Student: An arginine on a target loop meets a glutamate from my 80-residue minibinder. The target is a porin domain-containing protein from Burkholderiaceae.

Target: MKKACIGVYLAGALASTTAAAQSSVTLYGIVDVAMQYTNHNLAAGGKSSGSIFSLVSGGAQTSRWGLRLREDLGNGYAAVAVLENGFDATKGTANNSGRLFGRSSYVGISSPYGQLTMGRQTTGVYDFGLTFDAVGPALYSAVSFDPAFVGRADNSAKYTGNFDVLGGKLMVEQLYSFGYDSVTGAGPVAGAFRVGKQVSFFSTYNYGIGTLGLLFDQQNGNTVALQDVKTQRYGVAASLDLNSLHLYAAYRFYAQKQPGQNLYSSLYWVAARYQVSPFLNISSDLFYQEDRNTGQGNPLMLSVLGSYLLSKRTDVYVQLGTTFNKAHTNLGLTGFGTVTTGAIQTGAMVGLRTHF

Starting binder: MYFTNLEHLLDIFDRMSELDDEQLAAAARNFLRRQPRVNPEILKAVIEEGRRFEGDPRARIVLRIFREALDAGGRFPEDD

Structure prediction before any mutation:
Amino acid sequence: MKKACIGVYLAGALASTTAAAQSSVTLYGIVDVAMQYTNHNLAAGGKSSGSIFSLVSGGAQTSRWGLRLREDLGNGYAAVAVLENGFDATKGTANNSGRLFGRSSYVGISSPYGQLTMGRQTTGVYDFGLTFDAVGPALYSAVSFDPAFVGRADNSAKYTGNFDVLGGKLMVEQLYSFGYDSVTGAGPVAGAFRVGKQVSFFSTYNYGIGTLGLLFDQQNGNTVALQDVKTQRYGVAASLDLNSLHLYAAYRFYAQKQPGQNLYSSLYWVAARYQVSPFLNISSDLFYQEDRNTGQGNPLMLSVLGSYLLSKRTDVYVQLGTTFNKAHTNLGLTGFGTVTTGAIQTGAMVGLRTHF
Amino acid sequence: MYFTNLEHLLDIFDRMSELDDEQLAAAARNFLRRQPRVNPEILKAVIEEGRRFEGDPRARIVLRIFREALDAGGRFPEDD
């Protein structure tokens, strides 16, 4: 009887301590595979072109898995963490040069005053593109013009705050990277203060029927030799929400500052998303690059993405894309250099995407 | 525009998984041919970075092309 009473008290005390702990761990992911057809692909030797029919991973969204952690610390404070892997679902291999958590690896504090996170995480360029590119980081997207739209910063601290301002919602995001040396795969280099430094500012203002966006990002080169090469991106964007129709317009200015000659270009896009029914939406983007001197030229790309929900977690989708190249330009649907010069590349895919 | 380091180029190639090695080599050559004359120090830095990625066949393709461009004075040979 006394031993049983002690066991009940100890069980009660343990239940009380576990009841005071408010934490969660969520396993999640996306598996996204599509069958793709493209024409006018560059062949060996650079002159002939051909068609490719293949499976691709992440036609609409990169395949991924991750763990999301939250622990309530009281008084509106919480510990947060994210570990997220990106993978090629067609081969079962890791993306991001074999990094285990190449998409995100960070820990932080959430508070009434905002959130501070530290580790490997998305940049303001990524978050700008995600907000204002109607097809998102699909294969035929802003990423085809500039891979920084899927970029991450290592060794970084990021503040995110949300405020009520003038009757609207202001979001402010600031990131600083302490540095990264891509030769070693390590952090800051002693005596080489600029290697891999990055600063990022992204802000949005939601005024009810739409959102305005502003971006600044500067990244130093990731080697000792390149530490004084600076890449800057400036962005402005707007969106409008007209019931089932969502409209976007965006501009990104690119400047790479280096000894000898600075390189400049501008990227423009307009986009729309239309919710046809609760189960069907269609998104479309039209991109144009105005190149000053990068050598990439002035291509145009059209992308259309239609998604049909089979459930809350699973959809089938179709993506169509076309690049328009003039003489001396060679933008493919997935990036520069992948098509014959002057080609009109057309691509189509049918994909299946499931979330867990 | 794309490159100040090799790791970034490999992330780009993750989105081009349908291309074989010869097509990737051709794409890298086309990219360099369109660039203004690249500072040889950039090419050297990418080649030095490449030691960390020696086990990746795609990195070996890129490094071959970049060494060719470096030997040609900072641009892949063409009639400029």
């Amino acid at each position: 009887m006394k031993k049983a009473c002690i066991g009940v008290y100890l069980a009660g005390a343990l239940a009380s301590t576990t009841a005071a702990a408010q934490s969660s761990v969520t396993l999640y992911g996306i598996v996204d595979v599509a069958m793709q057809y493209t024409n006018h692909n560059l062949a060996a030797g650079g002159k002939s072109s051909g068609s490719i029919f293949s499976l691709v991973s992440g036609g609409a969204q990169t395949s991924r898995w991750g763990l999301r952690l939250r622990e309530d610390l009281g008084n509106g404070y919480a510990a947060v963490a994210v570990l997220e892997n990106g993978f090629d679902a067609t081969k079962g291999t890791a993306n991001n040069s074999g990094r285990l958590f190449g998409r995100s690896s960070y820990v932080g504090i959430s508070s009434p005053y905002g959130q501070l996170t530290m580790g490997r995480q998305t940049t303001g360029v990524y978050d700008f593109g995600l907000t204002f590119d109607a097809v998102g980081p699909a294969l035929y997207s802003a990423v085809s013009f500039d891979p920084a739209f899927v970029g991450r910063a290592d060794n970084s601290a990021k503040y995110t705050g949300n405020f009520d301002v003038l009757g609207g919602k202001l979001m402010v995001e600031q990131l600083y990277s302490f540095g990264y040396d891509s030769v070693t795969g390590a952090g800051p280099v002693a005596g080489a203060f600029r290697v891999g430094k990055q600063v990022s500012f992204f802000s949005t203002y939601n005024y009810g029927i739409g959102t305005l966006g502003l971006l600044f990002d500067q990244q130093n080169g990731n080697t000792v030799a390149l530490q004084d090469v600076k890449t800057q991106r400036y962005g402005v964007a707007a969106s409008l929400d007209l019931n089932s129709l969502h409209l976007y317009a965006a501009y990104r200015f690119y400047a790479q500052k280096q000894p000898g000659q600075n390189l400049y270009s501008s990227l423009y896009w307009v986009a729309a998303r239309y919710q046809v029914s609760p189960f069907l939406n269609i998104s479309s983007d039209l991109f144009y690059q105005e190149d000053r001197n990068t050598g990439q030229g002035n291509p145009l790309m059209l992308s259309v993405l239609g998604s049909y929900l089979l459930s809350k977690r699973t959809d089938v989708y179709v993506q169509l894309g076309t690049t328009f190249n003039k003489a001396h330009t060679n933008l493919g649907l997935t990036g520069f250099g992948t098509v014959t010069t002057g080609a009109i590349q057309t691509g189509a895919m049918v994909g299946l995407r499931t979330h867990f | 525009m794309y490159f100040t380091n090799l790791e970034h180029l490999l992330d780009i190639f993750d989105r081009m998984s349908e291309l074989d090695d010869e097509q990737l080599a051709a794409a890298a050559r086309n990219f360099l041919r369109r660039q203004p004359r690249v500072n040889p120090e950039i090419l050297k830095a990418v080649i030095e970075e490449g030691r960390r990625f020696e086990g990746d066949p795609r990195a070996r393709i890129v490094l071959r092309i970049f060494r060719e461009a470096l030997d040609a004075g900072g641009r892949f040979p063409e009639d400029d």

Tutor: That is target R99, salt-bridged to E7 on the binder's first helix. All structures and binding effects here are computed, and none is measured experimentally. Each trial is compared with the parent, the best design so far.

Student: What does the binder mutation F53->Y do?

Tutor: It ranks far worse. Both rings rest against target S97 from helix 3, but binder E7 loses its hydrogen bond to target Y180 and sits near the like-charged target D154. The added hydroxyl may shift the fit.

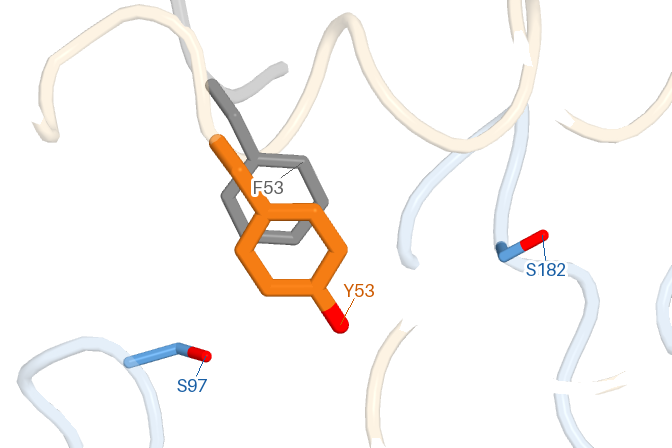
F53->Y near target S97 and S182, with the old side chain gray, the new one orange and target residues blue. In every panel, a dashed line is a polar contact in that particular model; a bond that most other predictions lack is treated as absent in the text.

Student: And E18->D?

Tutor: The predicted effect is strongly negative. This loop glutamate lies against target I52, whereas aspartate, one carbon shorter, finds no steady partner. Binder D14 and R15 also lose hydrogen bonds to the target backbone, so in this parent the shortening may unsettle helix 1.

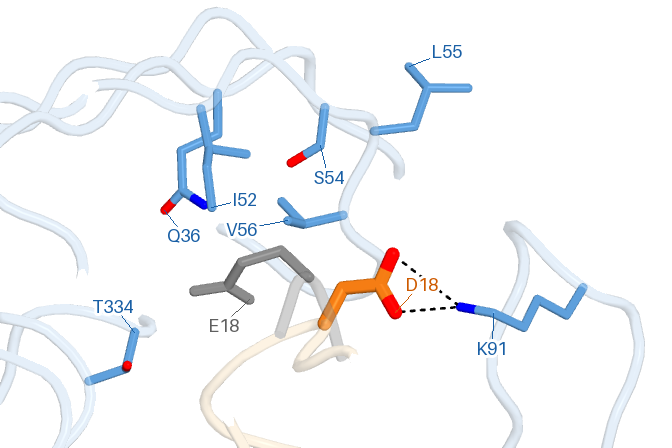
E18->D near target Q36, I52 and V56.

Student: What about Q23->A, in helix 2?

Tutor: It is predicted to diminish binding. Glutamine hydrogen-bonds to the backbone of target L42, while alanine only grazes that residue. Losing the amide is the likely cost.

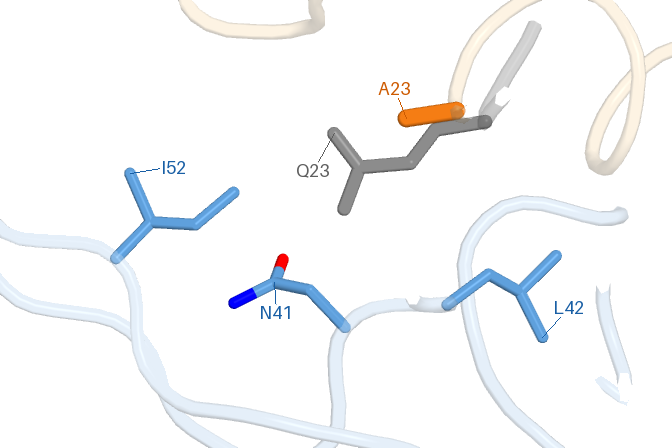
Q23->A near target N41, L42 and I52.

Student: Suppose E7->V, P36->E, R52->E and F53->L come together?

Tutor: That variant ranks far worse. It has no reliable placement, so its contacts are unknown. In the parent, E7 pairs with target R99, and both E7 and R52 hydrogen-bond to target Y180. Removing one charge and reversing the other may break this network, though no mutation can be singled out.

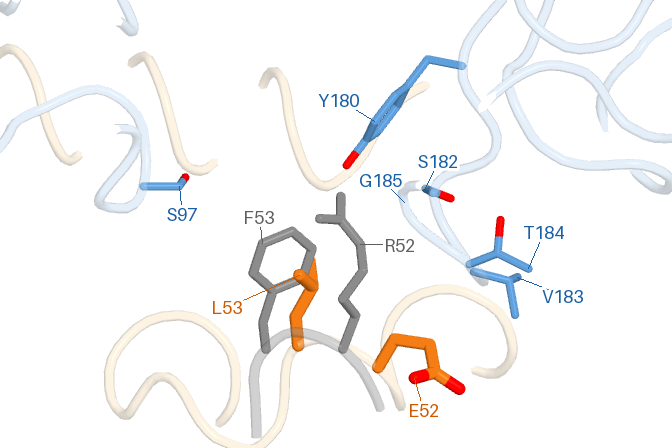
R52->E and F53->L near target S97, Y180 and S182.

Student: How do T4->Y, R34->S, A45->L and E48->H fare?

Tutor: The design is predicted to bind much more weakly, and its position is uncertain. The parent's T4 and A45 lie by target L226, where larger side chains might crowd. Its R34 and E48 touch target H328 and V183, contacts that could also suffer.

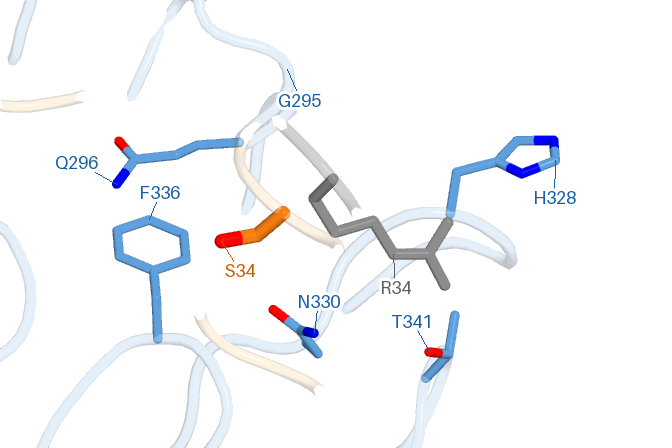
R34->S near target G295, H328 and N330.

Student: And Y2->L, L10->F, E48->N and F53->L?

Tutor: The predicted effect is large and negative. Leucines replace the rings resting on target P147 and S97, while position 10 gains bulk beside S97. With no dependable model of the complex, the cause stays open.

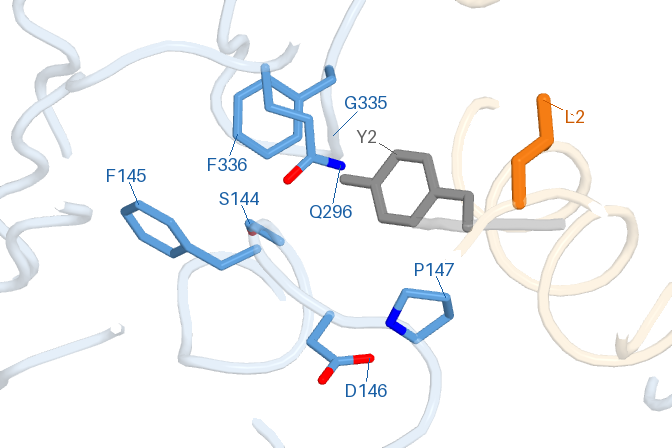
Y2->L near target F145, P147 and Q296.

Student: What happens with E7->R, A26->Q, E48->K and R52->N?

Tutor: They are predicted to diminish binding sharply. Arginine at position 7 would face target R99, plausibly turning attraction into repulsion, and asparagine at 52 may fall short of target Y180. Both ideas rest on the parent's contacts, since the variant cannot be placed reliably.

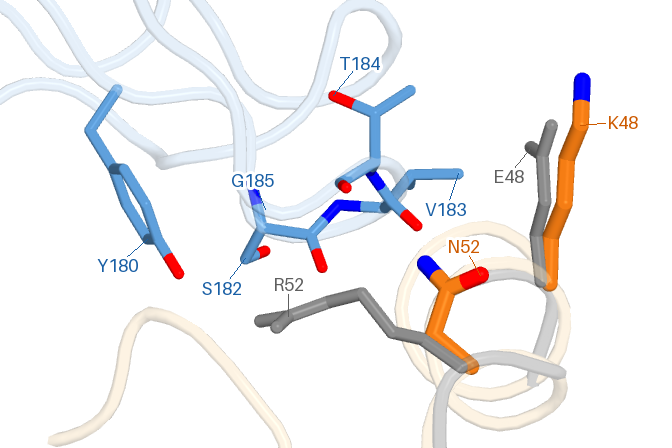
R52->N and E48->K, overlaid on the parent's pose, near target Y180, S182 and V183.

Student: What about M1->I, E7->M, E41->L and E48->A?

Tutor: This set ranks far worse, with no trustworthy bound arrangement. The parent's M1 lies against target Y254 and Q296, while its E41 has no steady partner. Three acidic side chains become nonpolar, and the loss of E7's charge is one suspect among several.

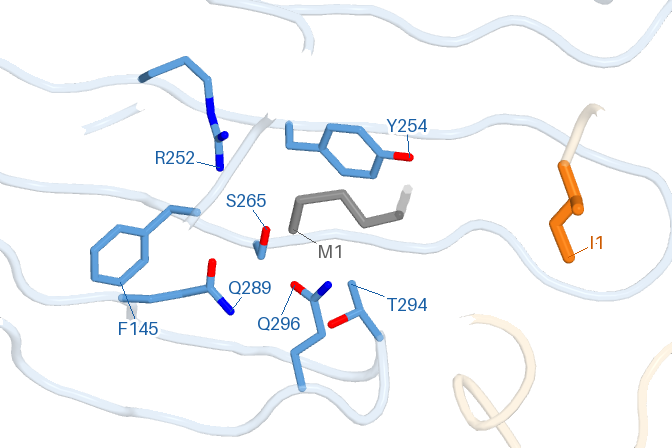
M1->I, overlaid on the parent's pose, near target Y254 and Q296.

Student: And R15->Y alone?

Tutor: It is predicted to bind far more weakly. From helix 1, arginine hydrogen-bonds to the backbone of target A138 and L139 and leans on target V143. Tyrosine's contacts cannot be assigned, but its rigid ring probably cannot replace a flexible side chain with several hydrogen-bond donors.

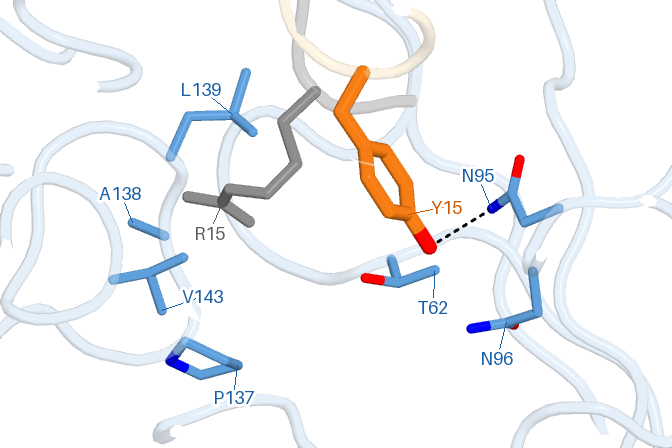
R15->Y near target A138, L139 and V143.

Student: How about T4->I, I12->L, E18->D and D79->P?

Tutor: The predicted effect is positive, and all four carry into a new parent. Where T4 only brushes target L226 and Q256, isoleucine settles against target V229. L12 keeps the contact with target P147 and adds V143. D18 trades target I52 for V56 and a hydrogen bond to target Q36. Position 79 has no steady contact either way. Binder N5 and D11 also gain hydrogen bonds to target Q219 and N96, although E7 and R15 each lose one.

Since E18->D alone ranks far worse, its effect seems to depend on the accompanying mutations. Better hydrophobic packing may drive the gain, but nothing isolates it.

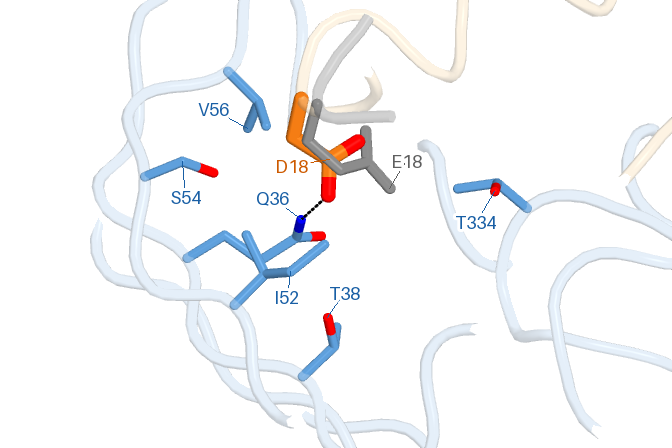
E18->D near target Q36, I52 and V56.

Student: From that parent, what do E7->G, S17->P, D18->H and V46->A do?

Tutor: They rank far worse, leaving the binder's placement unclear. Glycine cannot form the salt bridge to target R99 and may loosen helix 1. Proline and histidine could disturb the loop that hydrogen-bonds to target K91 and Q36, while alanine trims a side chain near target L226. Their effects cannot be separated.

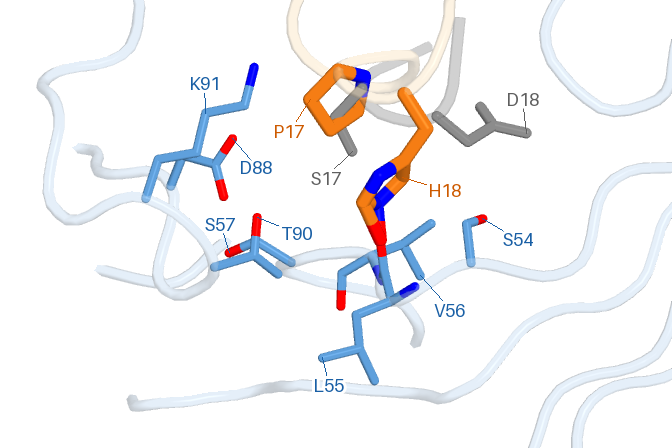
D18->H and S17->P near target V56, D88 and K91.

Student: And F66->L, in helix 4?

Tutor: It is predicted to boost binding and joins the parent. Neither side chain steadily touches the target, yet binder I4 gains contact with target Q256, and binder R34 with target G295. The smaller residue may adjust the binder's own packing, though the contacts give no direct explanation.

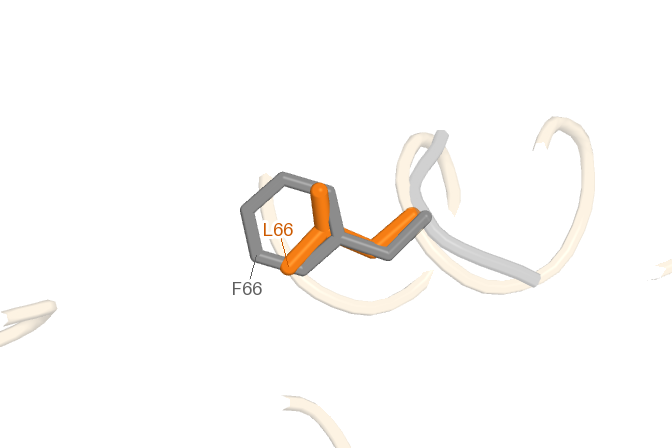
F66->L, with no target residue close enough to draw.

Student: What does D14->N do?

Tutor: The predicted effect is strongly negative. From helix 1, aspartate rests on target N95 and hydrogen-bonds to the backbone of N96, while asparagine merely skims target S97. Binder I4 and N5 lose contacts too, although R15 gains hydrogen bonds. The two side chains are similar in size, so charge or hydrogen-bond acceptance probably matters here.

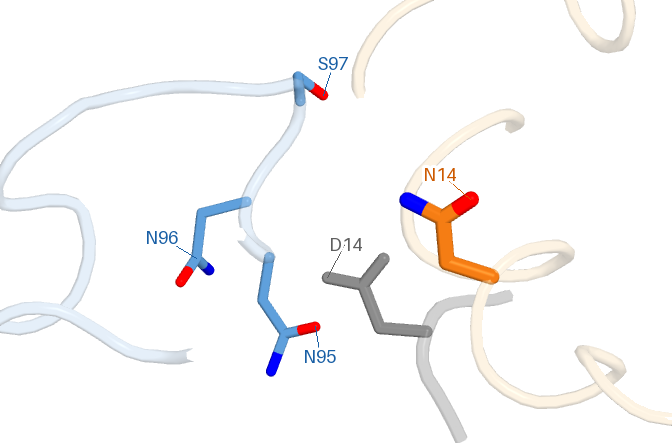
D14->N near target N95, N96 and S97.

Student: And A45->V, in helix 3?

Tutor: It ranks worse. Alanine touches target L226, and valine adds target T223 and A225. However, binder V46 loses its contact with L226, and binder I4 and F31 lose target Q256 and Q296. The branched side chain may wedge the surfaces apart, gaining locally at a wider cost.

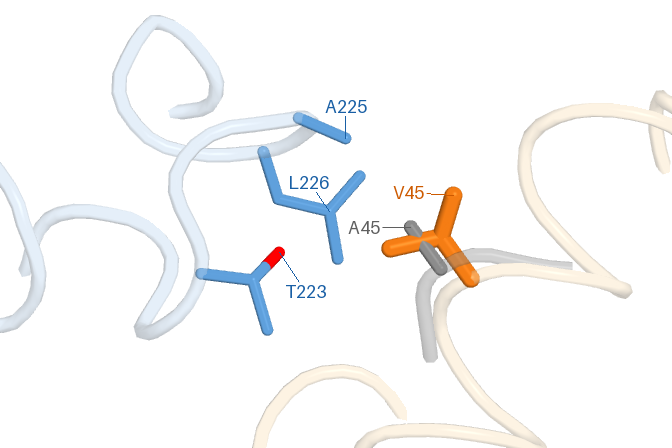
A45->V near target T223, A225 and L226.

Student: Which design is best overall?

Tutor: The one carrying T4->I, I12->L, E18->D, F66->L and D79->P. It ranks far better than the start, and its interface is modelled with confidence.

Final binder: MYFINLEHLLDLFDRMSDLDDEQLAAAARNFLRRQPRVNPEILKAVIEEGRRFEGDPRARIVLRILREALDAGGRFPEPD

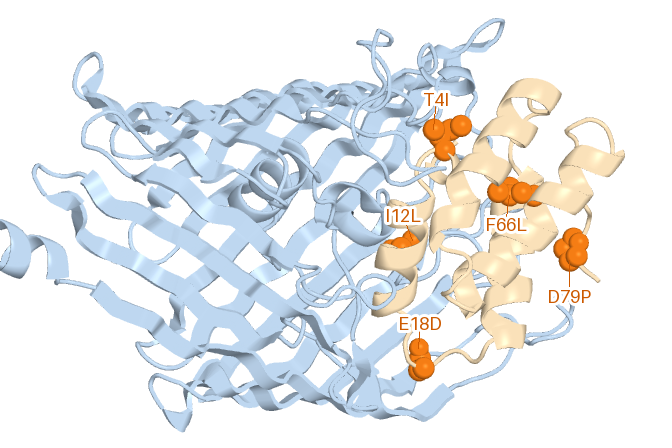
The final complex, with the target pale blue, the binder pale orange and side chains that differ from the start as orange spheres.

Student: So what does this target want from a binder?

Tutor: The predictions favor charged anchors on helix 1: aspartate at 14 for target N95 and N96, and arginine at 15 for the backbone around target A138. Glutamate at 7, which pairs with target R99 and R120 in the final design, also looks useful, though it is only ever changed alongside other positions.

As a group, they favor aliphatic side chains at 4 and 12, against target V229, V143 and P147, with aspartate at 18 reaching target Q36. They also prefer glutamine at 23, a small alanine at 45 beside target L226, phenylalanine at 53 and leucine at 66, away from the interface. They argue against tyrosine at 15 or 53, neutralizing 14, enlarging 45 to valine and shortening 18 on its own.